Substitutions in a minibinder against a Sphingobacterium DUF4130 protein

The target is a DUF4130 domain-containing protein from Sphingobacterium.

Target sequence: MIYYLFDGSYYGYLTAFFQLFKDKNFDAEPSTLEKMNSNLFAQQITVDSDAEKAKRIITGLELHIGTASTYDFYKNFLSEDPIAWRVGFKLMLFIFKDNKIVLKNYAHPDSLYFSQTVKKMGRESHRMKAFIRFSKSEDELYSAVIEPDFNVLPLIISFFKRRFTDQRWLIYDLKRDYGYLYDLNQVQEVTMAKSNSTHSELALSIQLDKQELHYQKLWKAYFRATNIVARKNMKLHLQHVPKRYWKYLVEKQG

Starting binder sequence: MVDKDGRLVYVGGLLLRVKAEPSYVSYLLERQARPGLTMAEILQEFYERFLASGEYADLDEYFFRN

Backbone model:
Amino acid sequence: MIYYLFDGSYYGYLTAFFQLFKDKNFDAEPSTLEKMNSNLFAQQITVDSDAEKAKRIITGLELHIGTASTYDFYKNFLSEDPIAWRVGFKLMLFIFKDNKIVLKNYAHPDSLYFSQTVKKMGRESHRMKAFIRFSKSEDELYSAVIEPDFNVLPLIISFFKRRFTDQRWLIYDLKRDYGYLYDLNQVQEVTMAKSNSTHSELALSIQLDKQELHYQKLWKAYFRATNIVARKNMKLHLQHVPKRYWKYLVEKQG
Amino acid sequence: MVDKDGRLVYVGGLLLRVKAEPSYVSYLLERQARPGLTMAEILQEFYERFLASGEYADLDEYFFRN
């Protein structure tokens, strides 16, 4: 078995596919060093991320299946599921060989797995948009910390960029140790500098100002008005709310 | 300050390193650029509507805490 090793980025994943196609190693699988099993007989090819090659794959997919279905490959990738990654390569091979209807053929096991993965990612990202709680720091940064099961942070950034244009904000995935910072001009991917401690990461969620109570009231009202899925799925809603806040939920126990 | 590993930013009590290479998210945002409402405008509008509705005794019934 040949493995194409990439750096864990989407551009790296797509560059690995580009190289796999160029090399005609159609049975090879994508992986990262962190996800490799100790397989002494596996051949490994390391691929350096190339944004131009990755964008060519994106453009090619868009021309074959449109922008929405192309974005589903990014959702599938963000699951960080090695099976989903392999399925994504197989489906892209079909598409570039001019079989674009494979994505709608749920009798095909790869298409079914892909569809199920995309649905899981969509549900998690939708819930995350509804339940993120911002705290305001003394220097006027609105910050939130999340720990999602799937890597959904990239999927929700567009929503917050469109909705919150006049405030600086930071949304940080503590589980994966990365985030996005909006500085009133652009959104940029960030990490904690290595001189930070674990306390610095947690301090992100502890900084409160005197208006925090007011923002919590408005945020709860906003959530009820804009997130019908969350209102219909209270069990999943509770999954994303710390237990210490459950006493304030609509289905109160009294 | 900038070093070879990327720009450092001190904000919200945190030292953050801004990734030097553009991300796929940045690419999509540039392609999808649209004006958006501010968080304050959205929250204030819903706050005013909830007050006008008369359905709740106070805003504590709307509190949702993470």

All structures and binding changes here are a computer model's predictions, not measurements.

1. The first step is L14->R in the binder's second strand, where the leucine touches target S200. Relative to the starting design, our initial reference, it is predicted to be neutral for binding. The arginine lies against target M192 instead, and binder L15 loses a backbone hydrogen bond to target N196. The position appears tolerant, but the reference keeps L14.

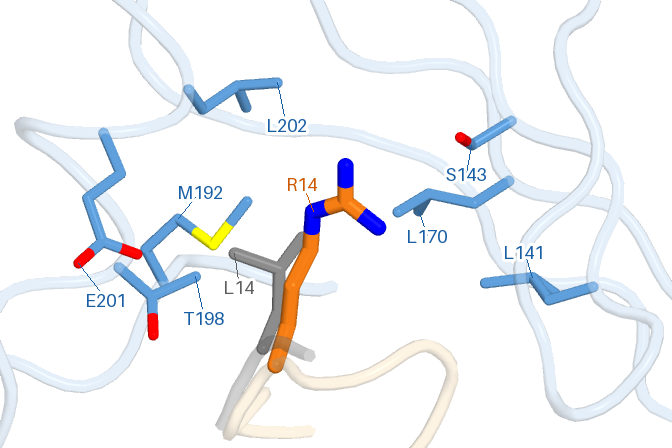
L14->R near target L170, M192 and E201, with the old side chain gray, the new one orange and target residues blue. Each close-up shows one of several predicted models, with close polar atoms joined by dashes; a bond that most other predictions lack is treated as absent in the text.

2. L16->D, on the same strand, replaces a leucine nestled among target L170, V190 and M192. With aspartate there, the binder is expected to bind far more loosely, and the substitution is dropped. No reliable bound structure emerges, probably because burying a charge among nonpolar side chains strips it of water without offering a partner.

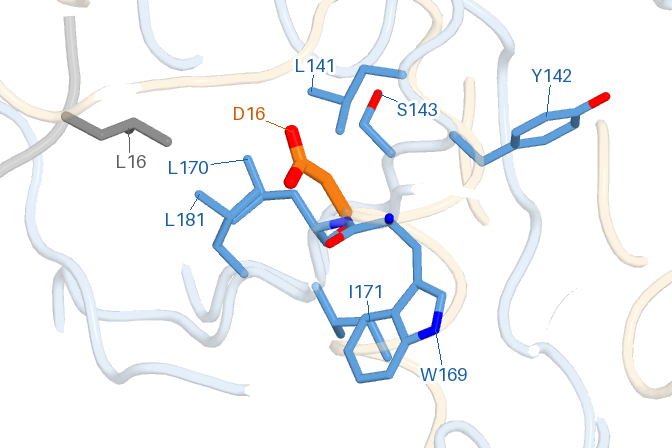
L16->D overlaid on the earlier pose, near target L141, L170 and L181.

3. Y24->I and R31->N both fall in the first helix. Y24 fits against target Y10, Y11, I58 and Y74, while R31 forms a salt bridge with target E62. With this pair, the modelled association deteriorates sharply, so the reference stands. The binder can no longer be placed with confidence. Losing the ring from an aromatic cluster, losing the charge pair, or both could be responsible.

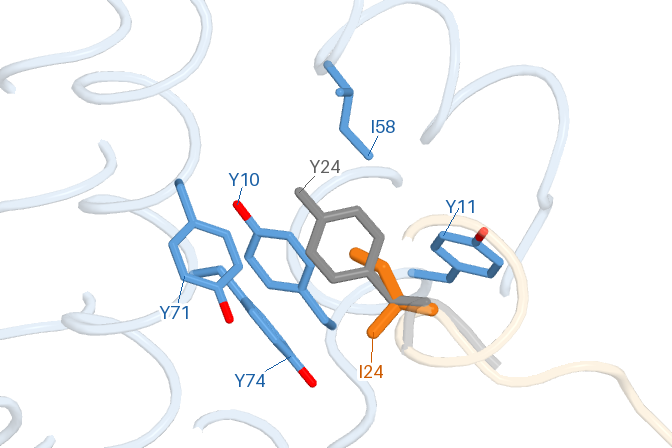
Y24->I among target Y10, Y11, I58, Y71 and Y74.

4. This step pairs S26->E in the first helix with I42->V in the second. S26 only grazes target V187, and I42 has no consistent target contact. The pair is predicted to benefit binding and becomes the reference. E26 reaches target V187 and Q188, and the binder shifts so that its L43, F46 and Y47 meet target E62, T59 and L63, respectively. The longer side chain and a better seated second helix may both help, though the substitutions cannot be credited separately.

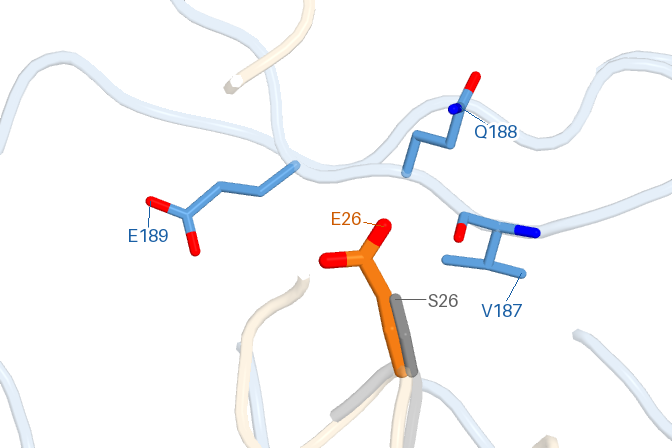
S26->E beside target V187, Q188 and E189.

5. Next are V25->P in the first helix and F46->E in the second. V25 contacts target Y74, P154, I157 and Y180, and F46 rests on target T59. The variant is computed to bind about as before and is not kept. Proline retains only Y74 and I157, while E46 still touches T59. A new hydrogen bond from binder S23 to target Y180 may offset the losses, or the two substitutions may cancel.

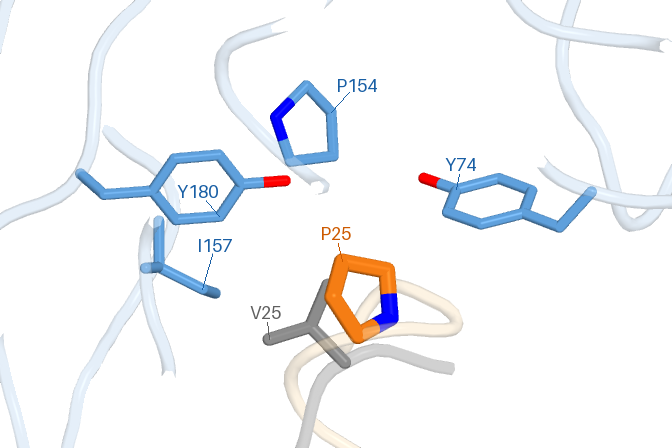
V25->P with target Y74, P154, I157 and Y180.

6. L43->I changes a second-helix leucine that touches target T59 and E62. The predicted association holds, and the reference is unchanged. The binder shifts, isoleucine just brushes target L63, and binder F46 and Y47 lose their contacts with target T59 and L63. This stretch of helix probably contributes little in this design.

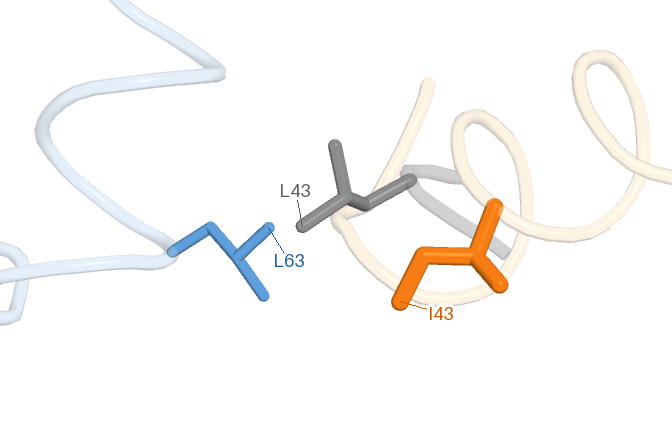
L43->I near target L63, with the old binder overlaid on the new pose.

7. L29->F comes with L43->V. L29, in the first helix, lies against target S158 and V187, and L43 against target T59 and E62. The combination is predicted to be neutral and is set aside. Phenylalanine adds target I157 and K161 to the leucine's partners, while the shorter valine loses steady contact. A gain on one helix may balance a loss on the other.

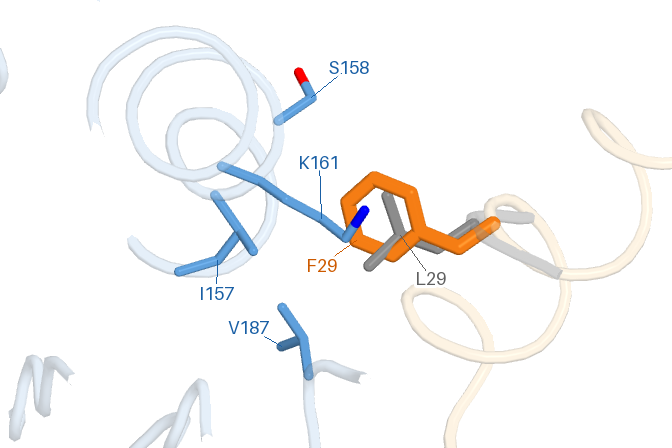
L29->F against target I157, S158, K161 and V187.

8. L16->S puts a small, uncharged polar residue where leucine meets target L170, V190 and M192. This binder is expected to bind much more loosely, so L16 stays. As with aspartate, there is no trustworthy bound arrangement. Charge alone therefore cannot explain both results, and the likelier common cause is loss of the leucine's hydrophobic fit.

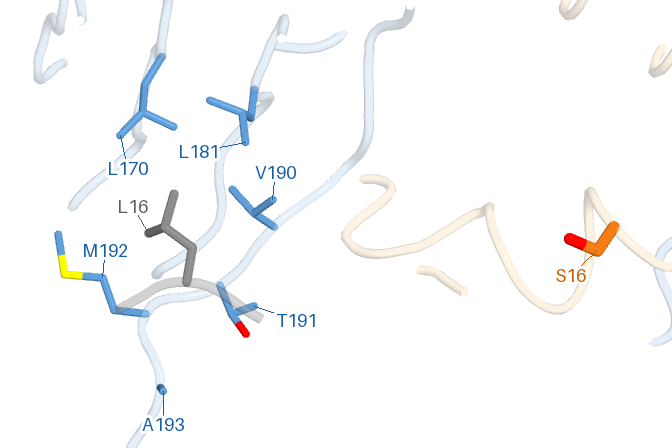
L16->S overlaid on the earlier pose, near target L170, L181, V190 and M192.

9. V18->Q alters a second-strand valine that leans on target Q188. The computed association deteriorates, and valine is retained. Glutamine keeps that contact and adds a hydrogen bond to Q188, while binder L43 loses target E62. The new bond may not repay the cost of ordering a flexible side chain and giving up valine's preference for strands.

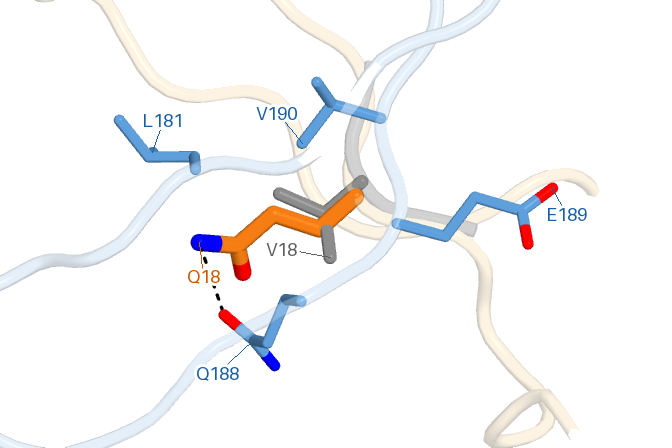
V18->Q beside target L181, Q188, E189 and V190.

10. F46->E returns, now with L59->Y in the third helix. F46 touches target T59, and L59 has no persistent partner on the target. Together they are predicted to be beneficial, and both enter the reference. Neither new side chain makes steady contact with the target, so the contacts do not explain the gain.

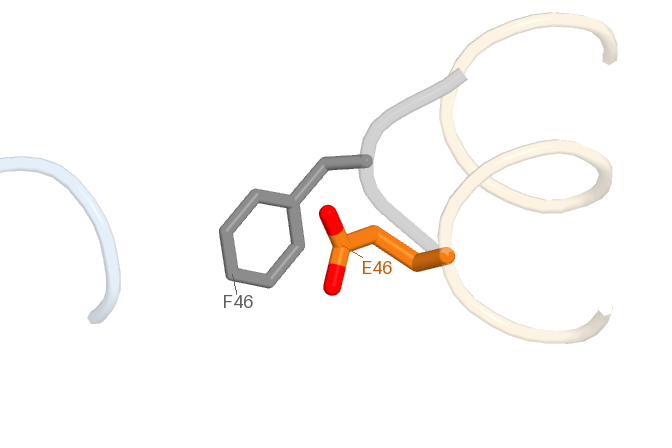
F46->E with the old binder overlaid on the new pose and no target residue near enough to draw.

11. This step combines Y27->M in the first helix with Y56->F in the loop before the third. Y27 lies along target K55, while Y56 has no stable target contact. The variant is modelled to bind much as before and is not carried forward. Methionine keeps the K55 contact, suggesting that a ring is not essential there. F56 meets target F18, K53 and R56, with no evident net benefit.

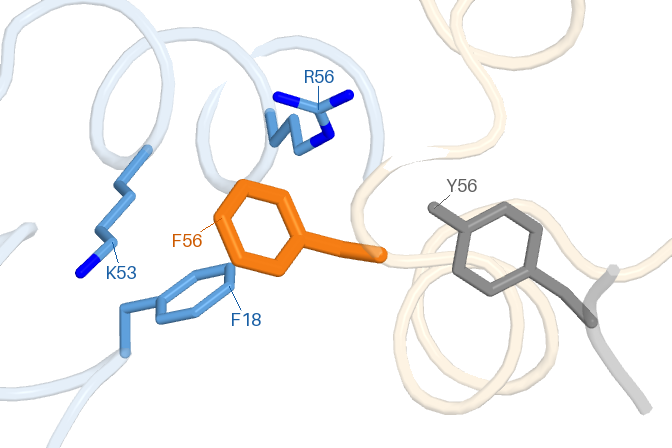
Y56->F near target F18, K53 and R56, with the old binder overlaid on the new pose.

12. G12->Y sits in the loop between the binder's strands, where the glycine backbone hydrogen-bonds to target D139. The predicted association deteriorates severely, and glycine stays. No dependable pose is found. The turn may need backbone angles that favor glycine, or it may have no room for a ring.

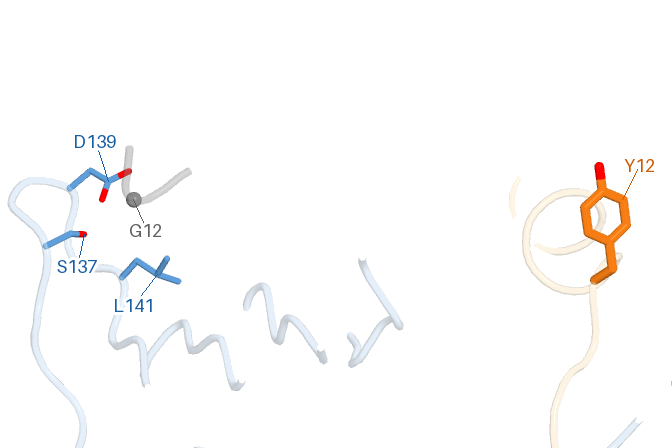
G12->Y overlaid on the earlier pose, near target S137, D139 and L141.

13. Y59->L restores the third-helix leucine, replacing a tyrosine with no lasting target contact. It is predicted to benefit binding and gives the new reference. Leucine now settles against target F18, F21 and K22, while binder Y62 and F64 gain target F96 and R56, suggesting a better seated helix. This design differs from that of step 4 only by F46->E, so that substitution probably drove the gain in step 10.

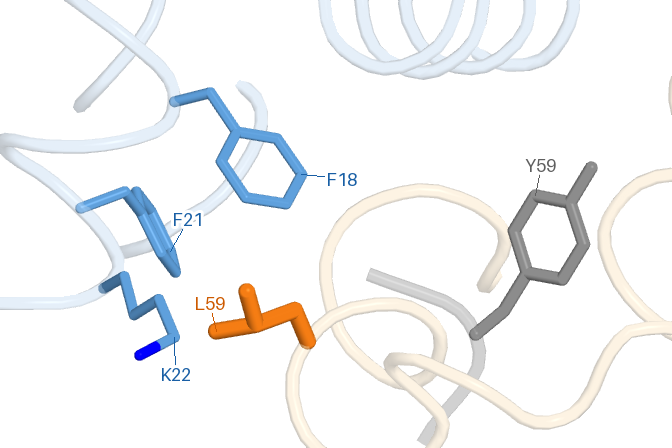
Y59->L with target F18, F21 and K22, the old binder overlaid on the new pose.

14. L43->I, E46->T and Y47->K all lie on the second helix. L43 contacts target E62, E46 skims target T59, and Y47 rests on target L63. With all three in place, the binder is expected to bind more tightly, and it becomes the reference. I43 spans E62 and L63, T46 sits against T59, and K47 keeps the L63 contact. The set may fit this target helix more closely. No member can be singled out, and L43->I alone is neutral in the earlier background of step 6.

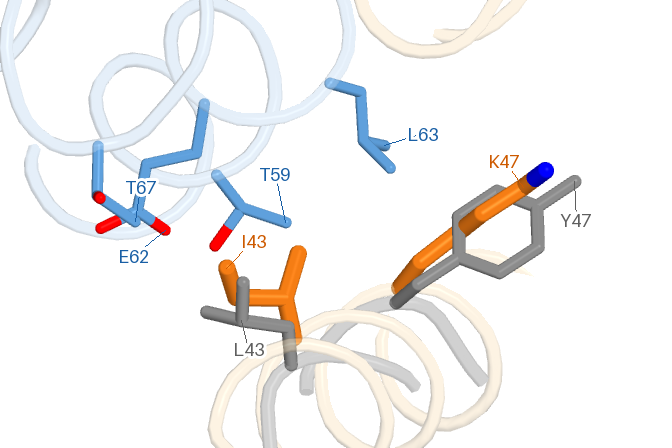
L43->I and Y47->K facing target T59, E62, L63 and T67.

15. Y56->F is now tried alone, with the loop tyrosine touching target F18 and R56 in the current reference. The modelled association holds, and tyrosine is kept. Phenylalanine preserves both contacts and adds target K53, while a few contacts elsewhere lapse. The hydroxyl appears to matter little.

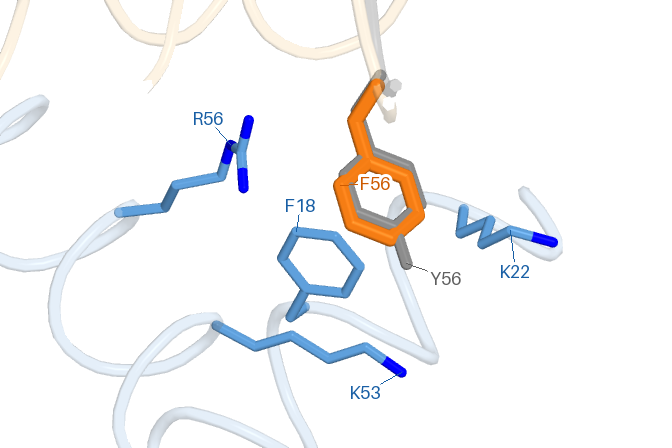
Y56->F beside target F18, K22, K53 and R56.

16. L16->Y is paired with Y27->F. L16 sits among target L170, L181, V190 and M192, and Y27 against target K55. The pair is predicted to be strongly detrimental and is dropped. The pose moves, with Y16 gaining target Y172 and T191 but losing L181, while F27 stays on K55. Tyrosine may be too bulky for the leucine's site, which would fit the sensitivity of position 16, although a contribution from F27 cannot be excluded.

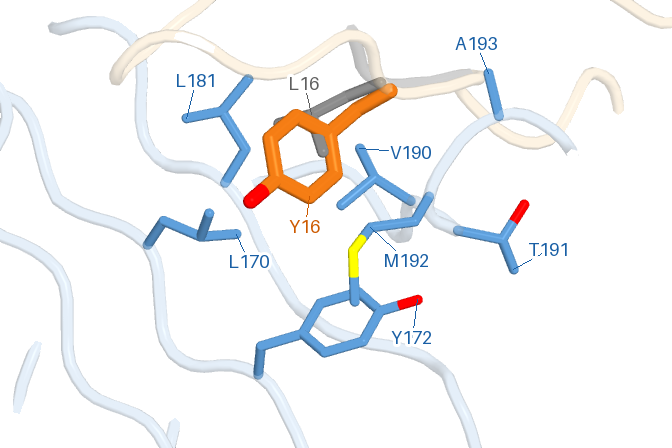
L16->Y among target L170, Y172, L181, V190 and M192.

The best design overall is the reference from step 14, predicted to bind far better than the start. It carries S26->E, I42->V, L43->I, F46->T and Y47->K.

Final binder sequence: MVDKDGRLVYVGGLLLRVKAEPSYVEYLLERQARPGLTMAEVIQETKERFLASGEYADLDEYFFRN

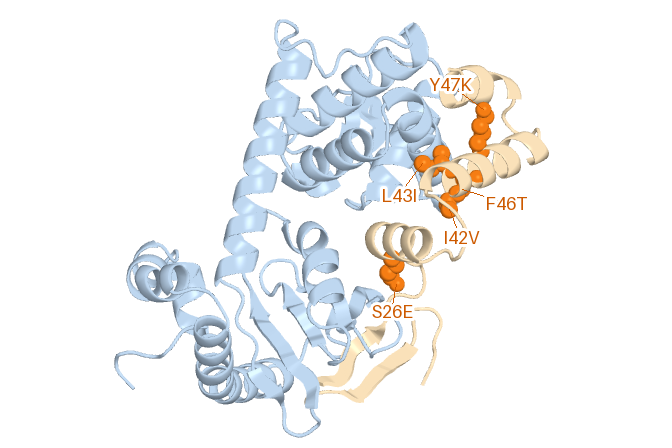
The whole final complex, with the target pale blue, the binder pale orange and side chains that differ from the start as orange spheres.

The predictions favor a binder that pairs its backbone with the target through L15, R17 and K19, which hydrogen-bond to target A193, T191 and E189. Binder position 16 suits a medium-sized aliphatic side chain, with leucine fitting against target L170, L181, V190 and M192. Glycine is preferred at 12 and valine at 18. On the first helix, the predictions support keeping Y24 in the target's tyrosine-rich cluster and R31 paired with target E62, although these are only tested together.

The favored second helix presents I43, T46 and K47 to target T59, E62 and L63, with something smaller and more polar than phenylalanine at 46. On the third helix, leucine is preferred to tyrosine at 59, beside target F18 and F21. Binder positions 14 and 56 appear more forgiving. The changes to avoid are small polar or charged residues at 16, probably large rings there too, a bulky residue at 12, glutamine at 18, and losing Y24 and R31 together.